# Editing a minibinder against FlgN

The target was the FlgN protein from Selenomonas: MWQDFANTLNELNKTYKTLIELGKKKHQALVLVDMKTVEALLPQEEKLTATIAQLEKNRQNVLLKVAATSEKLGPDSKMTDILKLAPAGKTQELLQKLYTMLQATVQEARELSENNAVLIRAAMSAAAYHLNRIGGATVEPAYGKGGEVVSHRKNFDYNA

The starting minibinder was: MSSSERKEEMEKLLRKIERKGATFEERYELYKELKEVVEEGELSEEDELYLLQGMLSVLKAFQA

In silico complex, binder last:
């Protein structure tokens, strides 16, 4: 039970660290506008996210088992409450260290993901701006009729 | 359209947009199709990246 908990926290830490390394490669590729590399990274990111979801389910199952053995815990108990029930000494120290490390690692992964999202949104805005101007020129053939009110023709307006 | 079908359609359209030999006009029309498919669903990061790749491919064709 407590060994399974430590194993799950350890695997979560490892998986999030791999996700961070992937996110750093993604960031570099986005800066270089290397979209083939970005595309190749997407399936790898999805696989890691799916692994994290399964490990999180495993963590919840361990929480439920611990809660079932303690009068002071319920299904909504938090990790800090569960860690207080771990065997004092090396086991409790290890679990606390893994959990503290996990909190930091998850935060780093989140910040990197947000930074990449901002970069993607900025690139999309820039590309949409340029396409909007090109689309206007491409869509209006110069057939020219005297007196026609241009304001009735809507060129591509992306409103980026 | 299901999430799986939508993803397959987006990928198919992007490959057509990026095909060598496609003209600017062909890429631009396909990009408009891609944009419509992307906007039918929830806009995920993967969706944004498909759209961005399509836009970049069109812009490259215009500059050439």
């Amino acid at each position: 039970m407590w060994q399974d908990f430590a194993n799950t926290l350890n695997e979560l830490n490892k998986t999030y660290k791999t996700l961070i390394e992937l996110g750093k490669k993604k960031h570099q590729a986005l800066v270089l506008v290397d979209m083939k590399t970005v595309e190749a990274l997407l399936p790898q990111e999805e696989k890691l996210t799916a692994t994290i979801a399964q490990l999180e389910k495993n963590r919840q199952n361990v929480l439920l088992k611990v809660a079932a053995t303690s009068e002071k815990l319920g299904p909504d108990s938090k990790m800090t409450d569960i860690l207080k029930l771990a065997p004092a000494g090396k086991t409790q120290e290890l679990l606390q260290k893994l959990y503290t490390m996990l909190q930091a690692t998850v935060q780093e992964a989140r910040e990197l993901s947000e930074n990449n999202a901002v970069l993607i949104r900025a690139a999309m805005s820039a590309a949409a701006y340029h396409l909007n101007r090109i689309g206007g020129a491409t869509v209006e053939p110069a057939y020219g009729k005297g007196g026609e009110v241009v304001s009735h023709r809507k060129n591509f307006d992306y409103n980026a | 359209m299901s999430s799986s079908e939508r993803k397959e359609e987006m990928e198919k359209l992007l490959r057509k947009i990026e095909r060598k030999g496609a003209t600017f006009e062909e890429r631009y029309e396909l990009y408009k199709e891609l944009k419509e498919v992307v906007e039918e669903g929830e806009l995920s990061e993967e969706d944004e990246l498909y759209l961005l790749q399509g836009m970049l491919s069109v812009l490259k064709a215009f500059q050439a």

All structures and outcomes described here were computed rather than measured.

## Round 1

Changing the binder's glutamate 45 to tyrosine and phenylalanine 62 to tyrosine, both in helix 3, made predicted binding far weaker. Binder Glu45 had formed a salt bridge with target Lys26, and Phe62 had rested on target Ile134. Losing the charge pair may have hurt, but the variant could not be placed reliably.

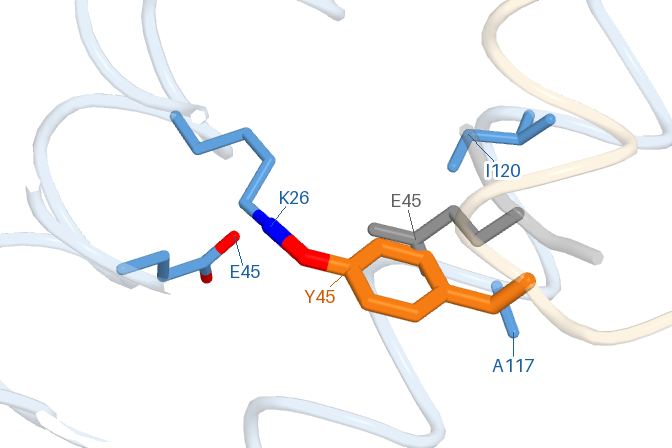
Glutamate 45 to tyrosine near target Lys26, Glu45 and Ile120, with the old side chain gray, the new one orange and target residues blue. Here and below, any dashes link polar atoms that lie close in one sampled model; the text goes by what most predictions agree on, which may be fewer bonds.

## Round 2

With glutamate 48 to lysine, leucine 49 to tyrosine and leucine 52 to valine, the binder was predicted to bind far more weakly. In helix 3, Glu48 had paired with target Arg121, while the leucines covered a hydrophobic target patch including Met35, Val38 and Ile120. Charge repulsion and disturbed packing were plausible causes, though no dependable pose emerged.

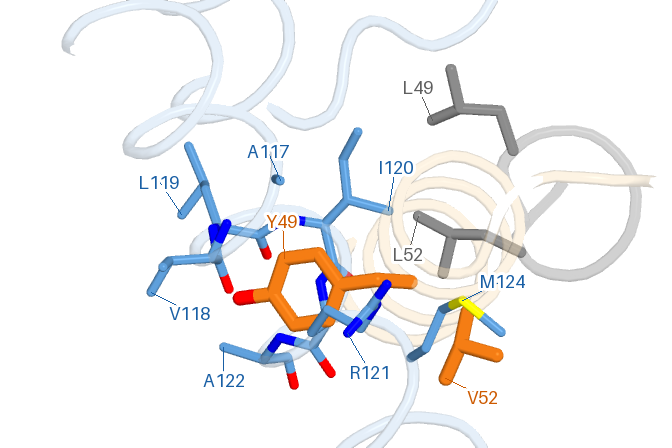
Leucine 49 to tyrosine and leucine 52 to valine, overlaid on the earlier pose near target Ile120, Arg121 and Met124.

## Round 3

Tyrosine 28 to aspartate, glutamine 53 to lysine and methionine 55 to phenylalanine together weakened predicted binding greatly. Binder Tyr28 in helix 2 and Met55 in helix 3 had both touched target Leu131, and Gln53 had met target Met35. New charges may have suited these nonpolar neighbors poorly, but the new arrangement was uncertain.

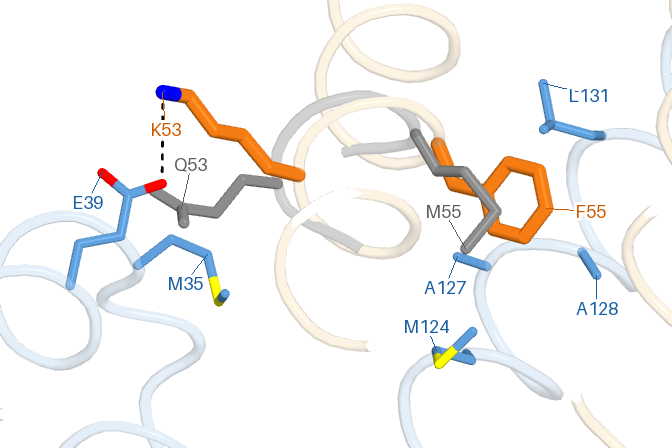
Methionine 55 to phenylalanine and glutamine 53 to lysine, with target Met35, Glu39, Met124 and Leu131.

## Round 4

Leucine 49 to glutamine and leucine 52 to alanine gave a design expected to bind far more weakly. No trustworthy pose was found. One edit added polarity and the other removed bulk, probably leaving target Val38, Ile120 and Met124 less well covered.

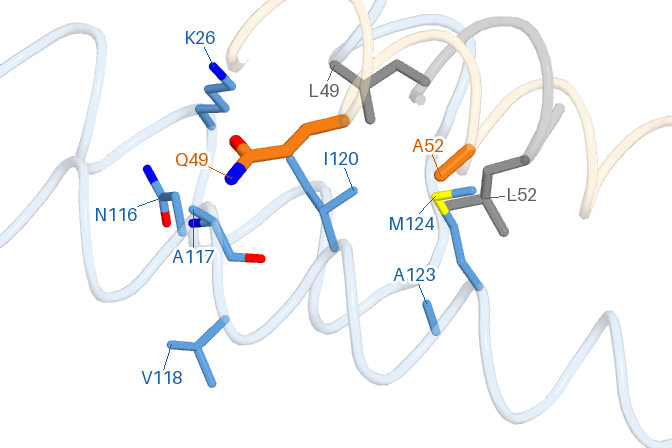
Leucine 49 to glutamine and leucine 52 to alanine, overlaid on the earlier pose near target Ile120, Ala123 and Met124.

## Round 5

Pairing leucine 49 to tyrosine with phenylalanine 62 to tyrosine weakened predicted binding. Binder Tyr49 kept leucine's partners and hydrogen-bonded to target Lys26, while Tyr62 stayed on target Ile134. Binder Gln53 gained a hydrogen bond to target Glu39, but binder Glu45 left target Ile120. The larger ring at 49 may have fitted poorly despite the added bonds.

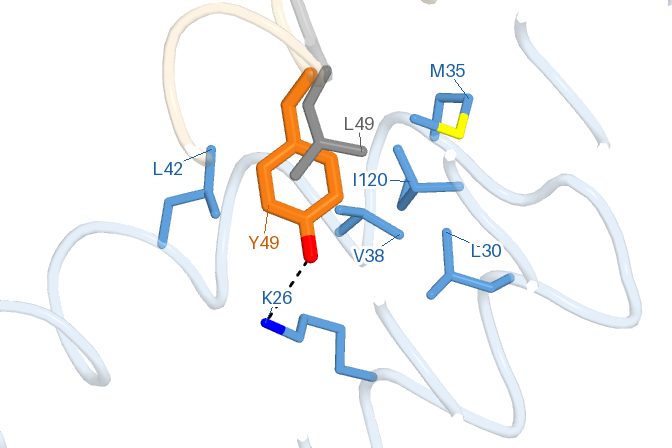
Leucine 49 to tyrosine among target Lys26, Val38, Leu42 and Ile120.

## Round 6

After lysine 32 to valine and leucine 59 to valine, predicted binding was about the same, and neither edit was kept. Binder position 32, in helix 2, had no steady partner either way. In a shifted pose, Val59 in helix 3 lost target Ala127 but retained His130 and Leu131, which apparently sufficed.

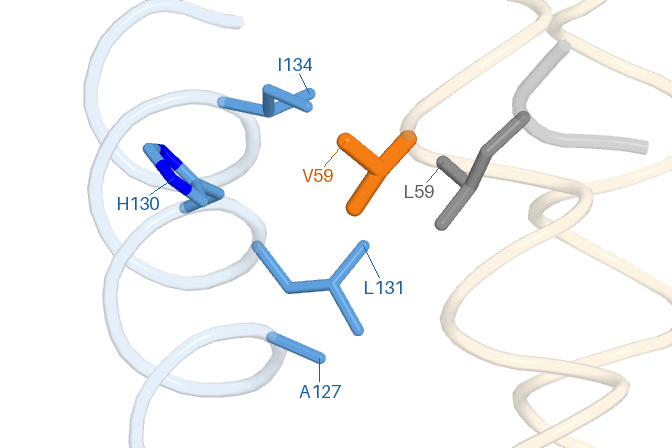
Leucine 59 to valine beside target Ala127, His130 and Leu131.

## Round 7

The design with lysine 35 to arginine and glutamate 45 to aspartate was predicted to bind far more weakly. Binder position 35, in helix 2, made no lasting contact before or after. Asp45 lost the bridge to target Lys26 and the packing against Ile120, while binder Glu48 slipped off target Met124. Aspartate keeps glutamate's charge but is one carbon shorter, suggesting that reach mattered.

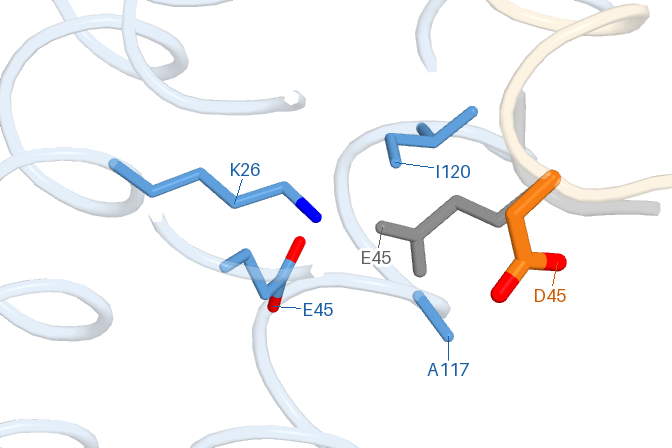
Glutamate 45 to aspartate near target Lys26, Glu45 and Ile120.

## Round 8

Predicted binding fell sharply with tyrosine 28 to phenylalanine, leucine 59 to phenylalanine and phenylalanine 62 to tryptophan. The original side chains had gathered around target Ala127, His130, Leu131 and Ile134. Larger rings at binder positions 59 and 62 may have crowded that stretch of helix, although the pose was too uncertain to tell.

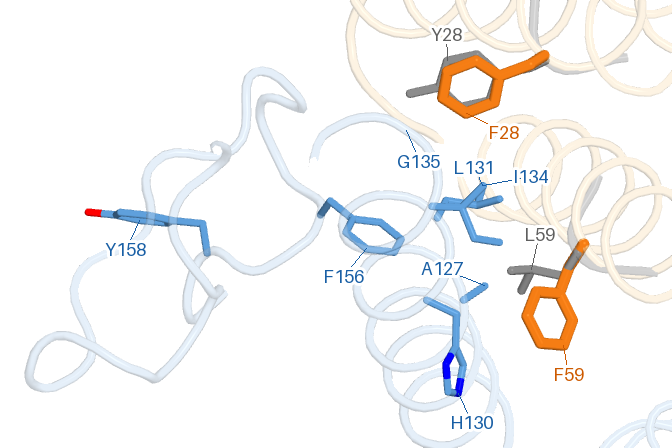
Leucine 59 to phenylalanine and tyrosine 28 to phenylalanine, with target Ala127, His130, Leu131 and Ile134.

## Round 9

With glutamate 39 to alanine and glutamine 53 to methionine, the binder was predicted to bind more tightly, and this became the working design. Binder position 39, in helix 2, had no steady contact in either form. Met53 in helix 3 kept target Met35 and added target Glu39, though the pose shifted and binder Leu49 lost target Leu42. A flexible nonpolar chain plausibly suited Met35 better, but neither edit was tested alone.

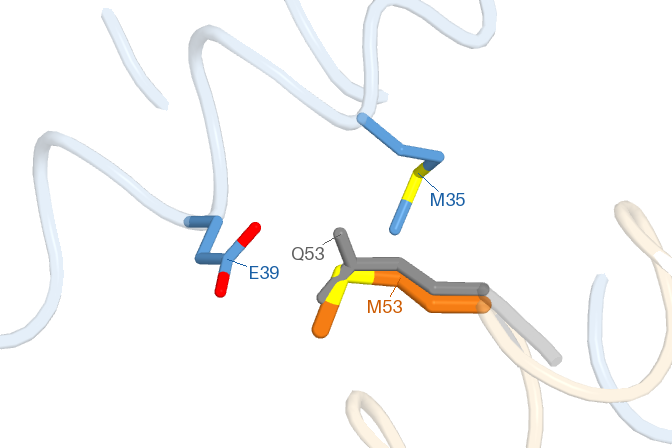
Glutamine 53 to methionine beside target Met35 and Glu39.

## Round 10

Leucine 49 to isoleucine, serine 57 to alanine and phenylalanine 62 to tyrosine tightened predicted binding, and all three helix 3 edits joined the working design. Ile49 held target Val38 and Ile120 and regained Leu42, which binder Glu46 and Tyr50 also reached as the pose shifted. Tyr62 remained on target Ile134, and Ala57, like the serine, had no stable partner. Isoleucine's branching may have fitted the patch better, while alanine may have steadied the helix.

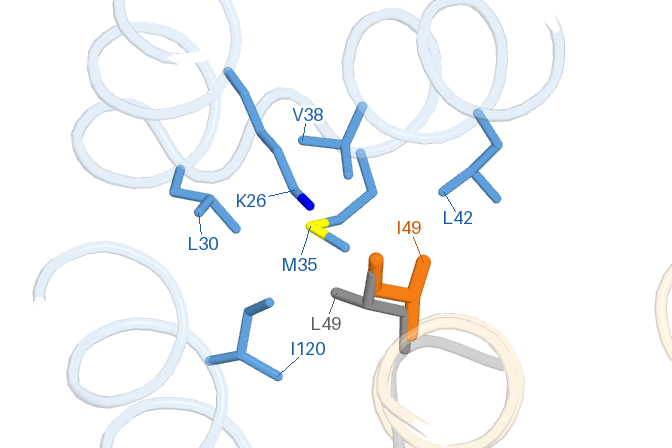
Leucine 49 to isoleucine among target Val38, Leu42 and Ile120.

## Round 11

Serine 3 to glutamate and glycine 54 to alanine left predicted binding essentially unchanged and were not adopted. These binder positions, in helices 1 and 3 respectively, made no persistent target contact before or after, consistent with the neutral result.

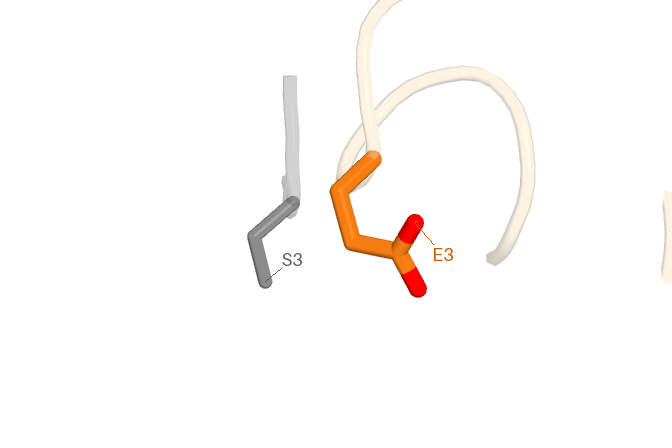
Serine 3 to glutamate, with no target residue close enough to draw.

## Round 12

Phenylalanine 24 to isoleucine with glutamate 25 to proline made little difference to predicted binding, so the working design stood. In helix 2, Phe24 had lain against target Ile134 and Arg153, whereas Ile24 only grazed Thr138. Pro25 lost a faint contact with target Arg153. New packing of binder Leu59 on target Ile134, and binder Tyr62 on target Thr138, may have compensated.

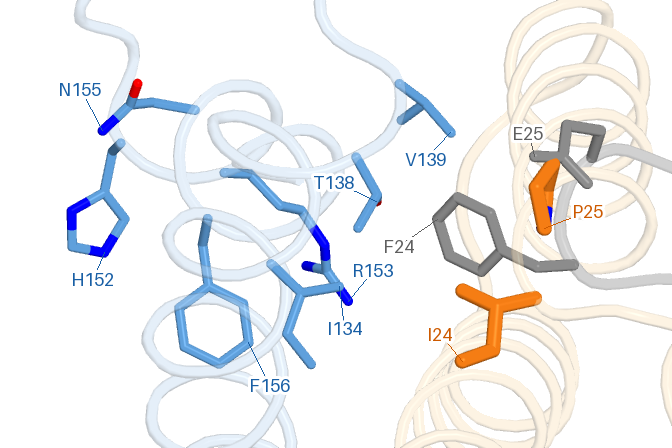
Phenylalanine 24 to isoleucine and glutamate 25 to proline near target Ile134, Thr138 and Arg153.

## Round 13

Isoleucine 49 to leucine and alanine 61 to tyrosine produced a binder predicted to bind more weakly than the working design. Leu49 kept target Val38 and Ile120 but lost Leu42, although binder Leu56 gained target Met35. Position 61 in binder helix 3 had no steady partner either way. This supported a preference for isoleucine at 49 without isolating it.

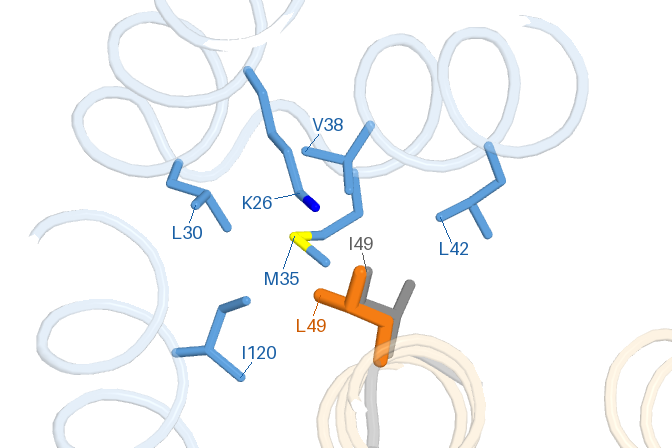
Isoleucine 49 to leucine among target Val38, Leu42 and Ile120.

## Round 14

Combining isoleucine 49 to tyrosine with alanine 64 to tyrosine made predicted binding far weaker. The binder took a different pose, with Tyr49 leaving the target's Val38 patch for Ala127, His130, Leu131 and Ile134. Its previously unengaged terminal residue, now Tyr64, met target Leu19, Ala109 and Ser113, with a backbone hydrogen bond to the last. These contacts apparently could not replace the original fit.

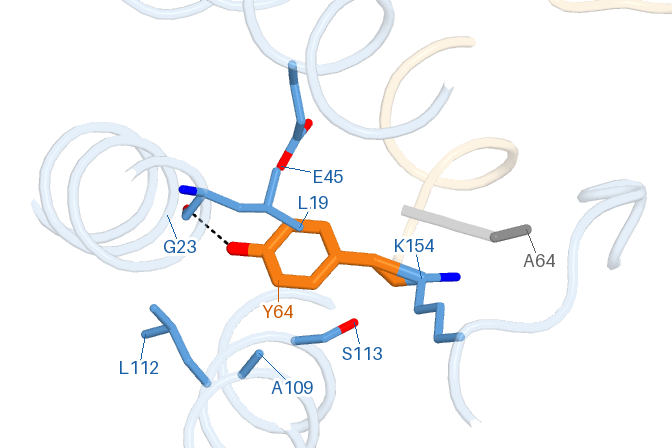
Alanine 64 to tyrosine near target Leu19, Ala109 and Ser113, with the old binder overlaid on the new pose.

## Round 15

After glutamate 18 to aspartate and methionine 55 to phenylalanine, the design was expected to bind far more weakly. In helix 1, the shorter Asp18 lost the salt bridge to target Lys36. Met55 had spanned target Met124, Ala127 and Ala128, whereas the rigid Phe55 touched Ala127 and Leu131. Binder Glu48 and Leu59 also lost packing. Either edit could have been responsible.

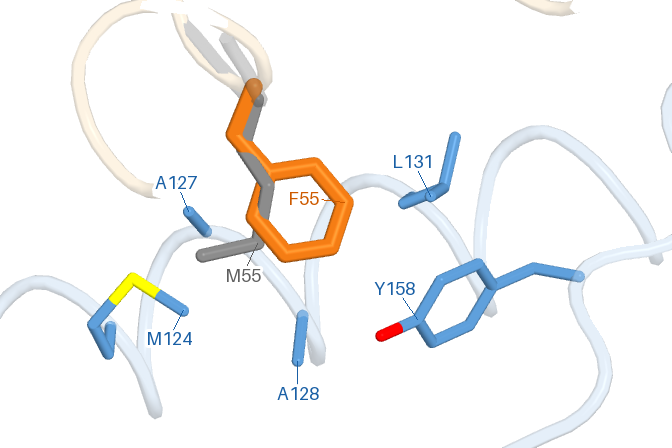
Methionine 55 to phenylalanine beside target Met124, Ala127, Ala128 and Leu131.

## Round 16

Leucine 14 to tyrosine and valine 58 to tryptophan weakened predicted binding. Position 14 in binder helix 1 still only brushed target Glu39, while Trp58 in helix 3 kept target Leu131 and added Val139. The pose shifted, pairing binder Glu45 with target Arg153 but separating binder Glu18 from target Lys36 and binder Tyr31 from target Leu131. The losses seemingly outweighed the gains.

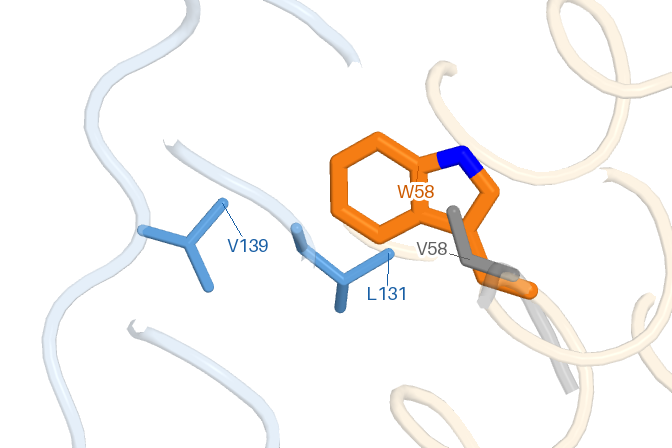
Valine 58 to tryptophan near target Leu131 and Val139, with the old binder overlaid on the new pose.

## The final design and what the target favored

The best design came from round 10: MSSSERKEEMEKLLRKIERKGATFEERYELYKELKEVVAEGELSEEDEIYLLMGMLAVLKAYQA

It carried Ala39, Ile49, Met53, Ala57 and Tyr62, and was predicted, in a confident pose, to bind far more tightly than the start.

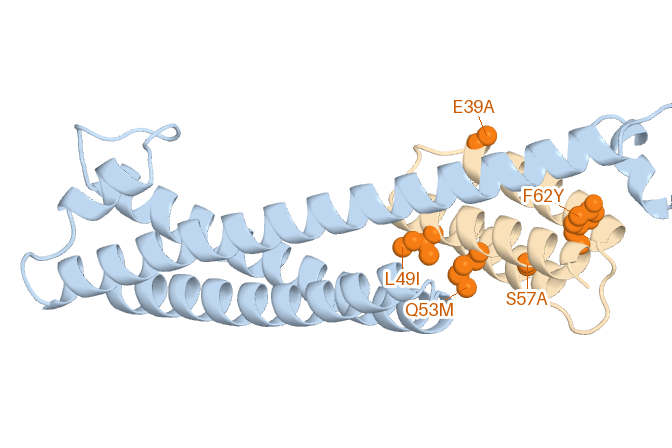
The final complex, with the target pale blue, the binder pale orange and side chains differing from the start as orange spheres.

The predictions favored a largely nonpolar face on binder helix 3. Branched Ile49 fitted target Val38, Leu42 and Ile120, Leu52 and Met53 covered target Met35, and flexible Met55 lay across target Met124, Ala127 and Ala128. Aliphatic residues at binder positions 58 and 59 met target Leu131, supported by Tyr28 and Tyr31 from helix 2, while an aromatic ring at 62 met target Ile134.

Around that face, the predictions favored long charged side chains, with binder Glu18, Glu45 and Glu48 reaching target Lys36, Lys26 and Arg121 respectively. They disfavored designs that shortened or removed those acids, put tyrosine at 49, shrank Leu52, or placed bulky rings at 55, 58 or 59. Because every round combined edits, each of these preferences remained an inference.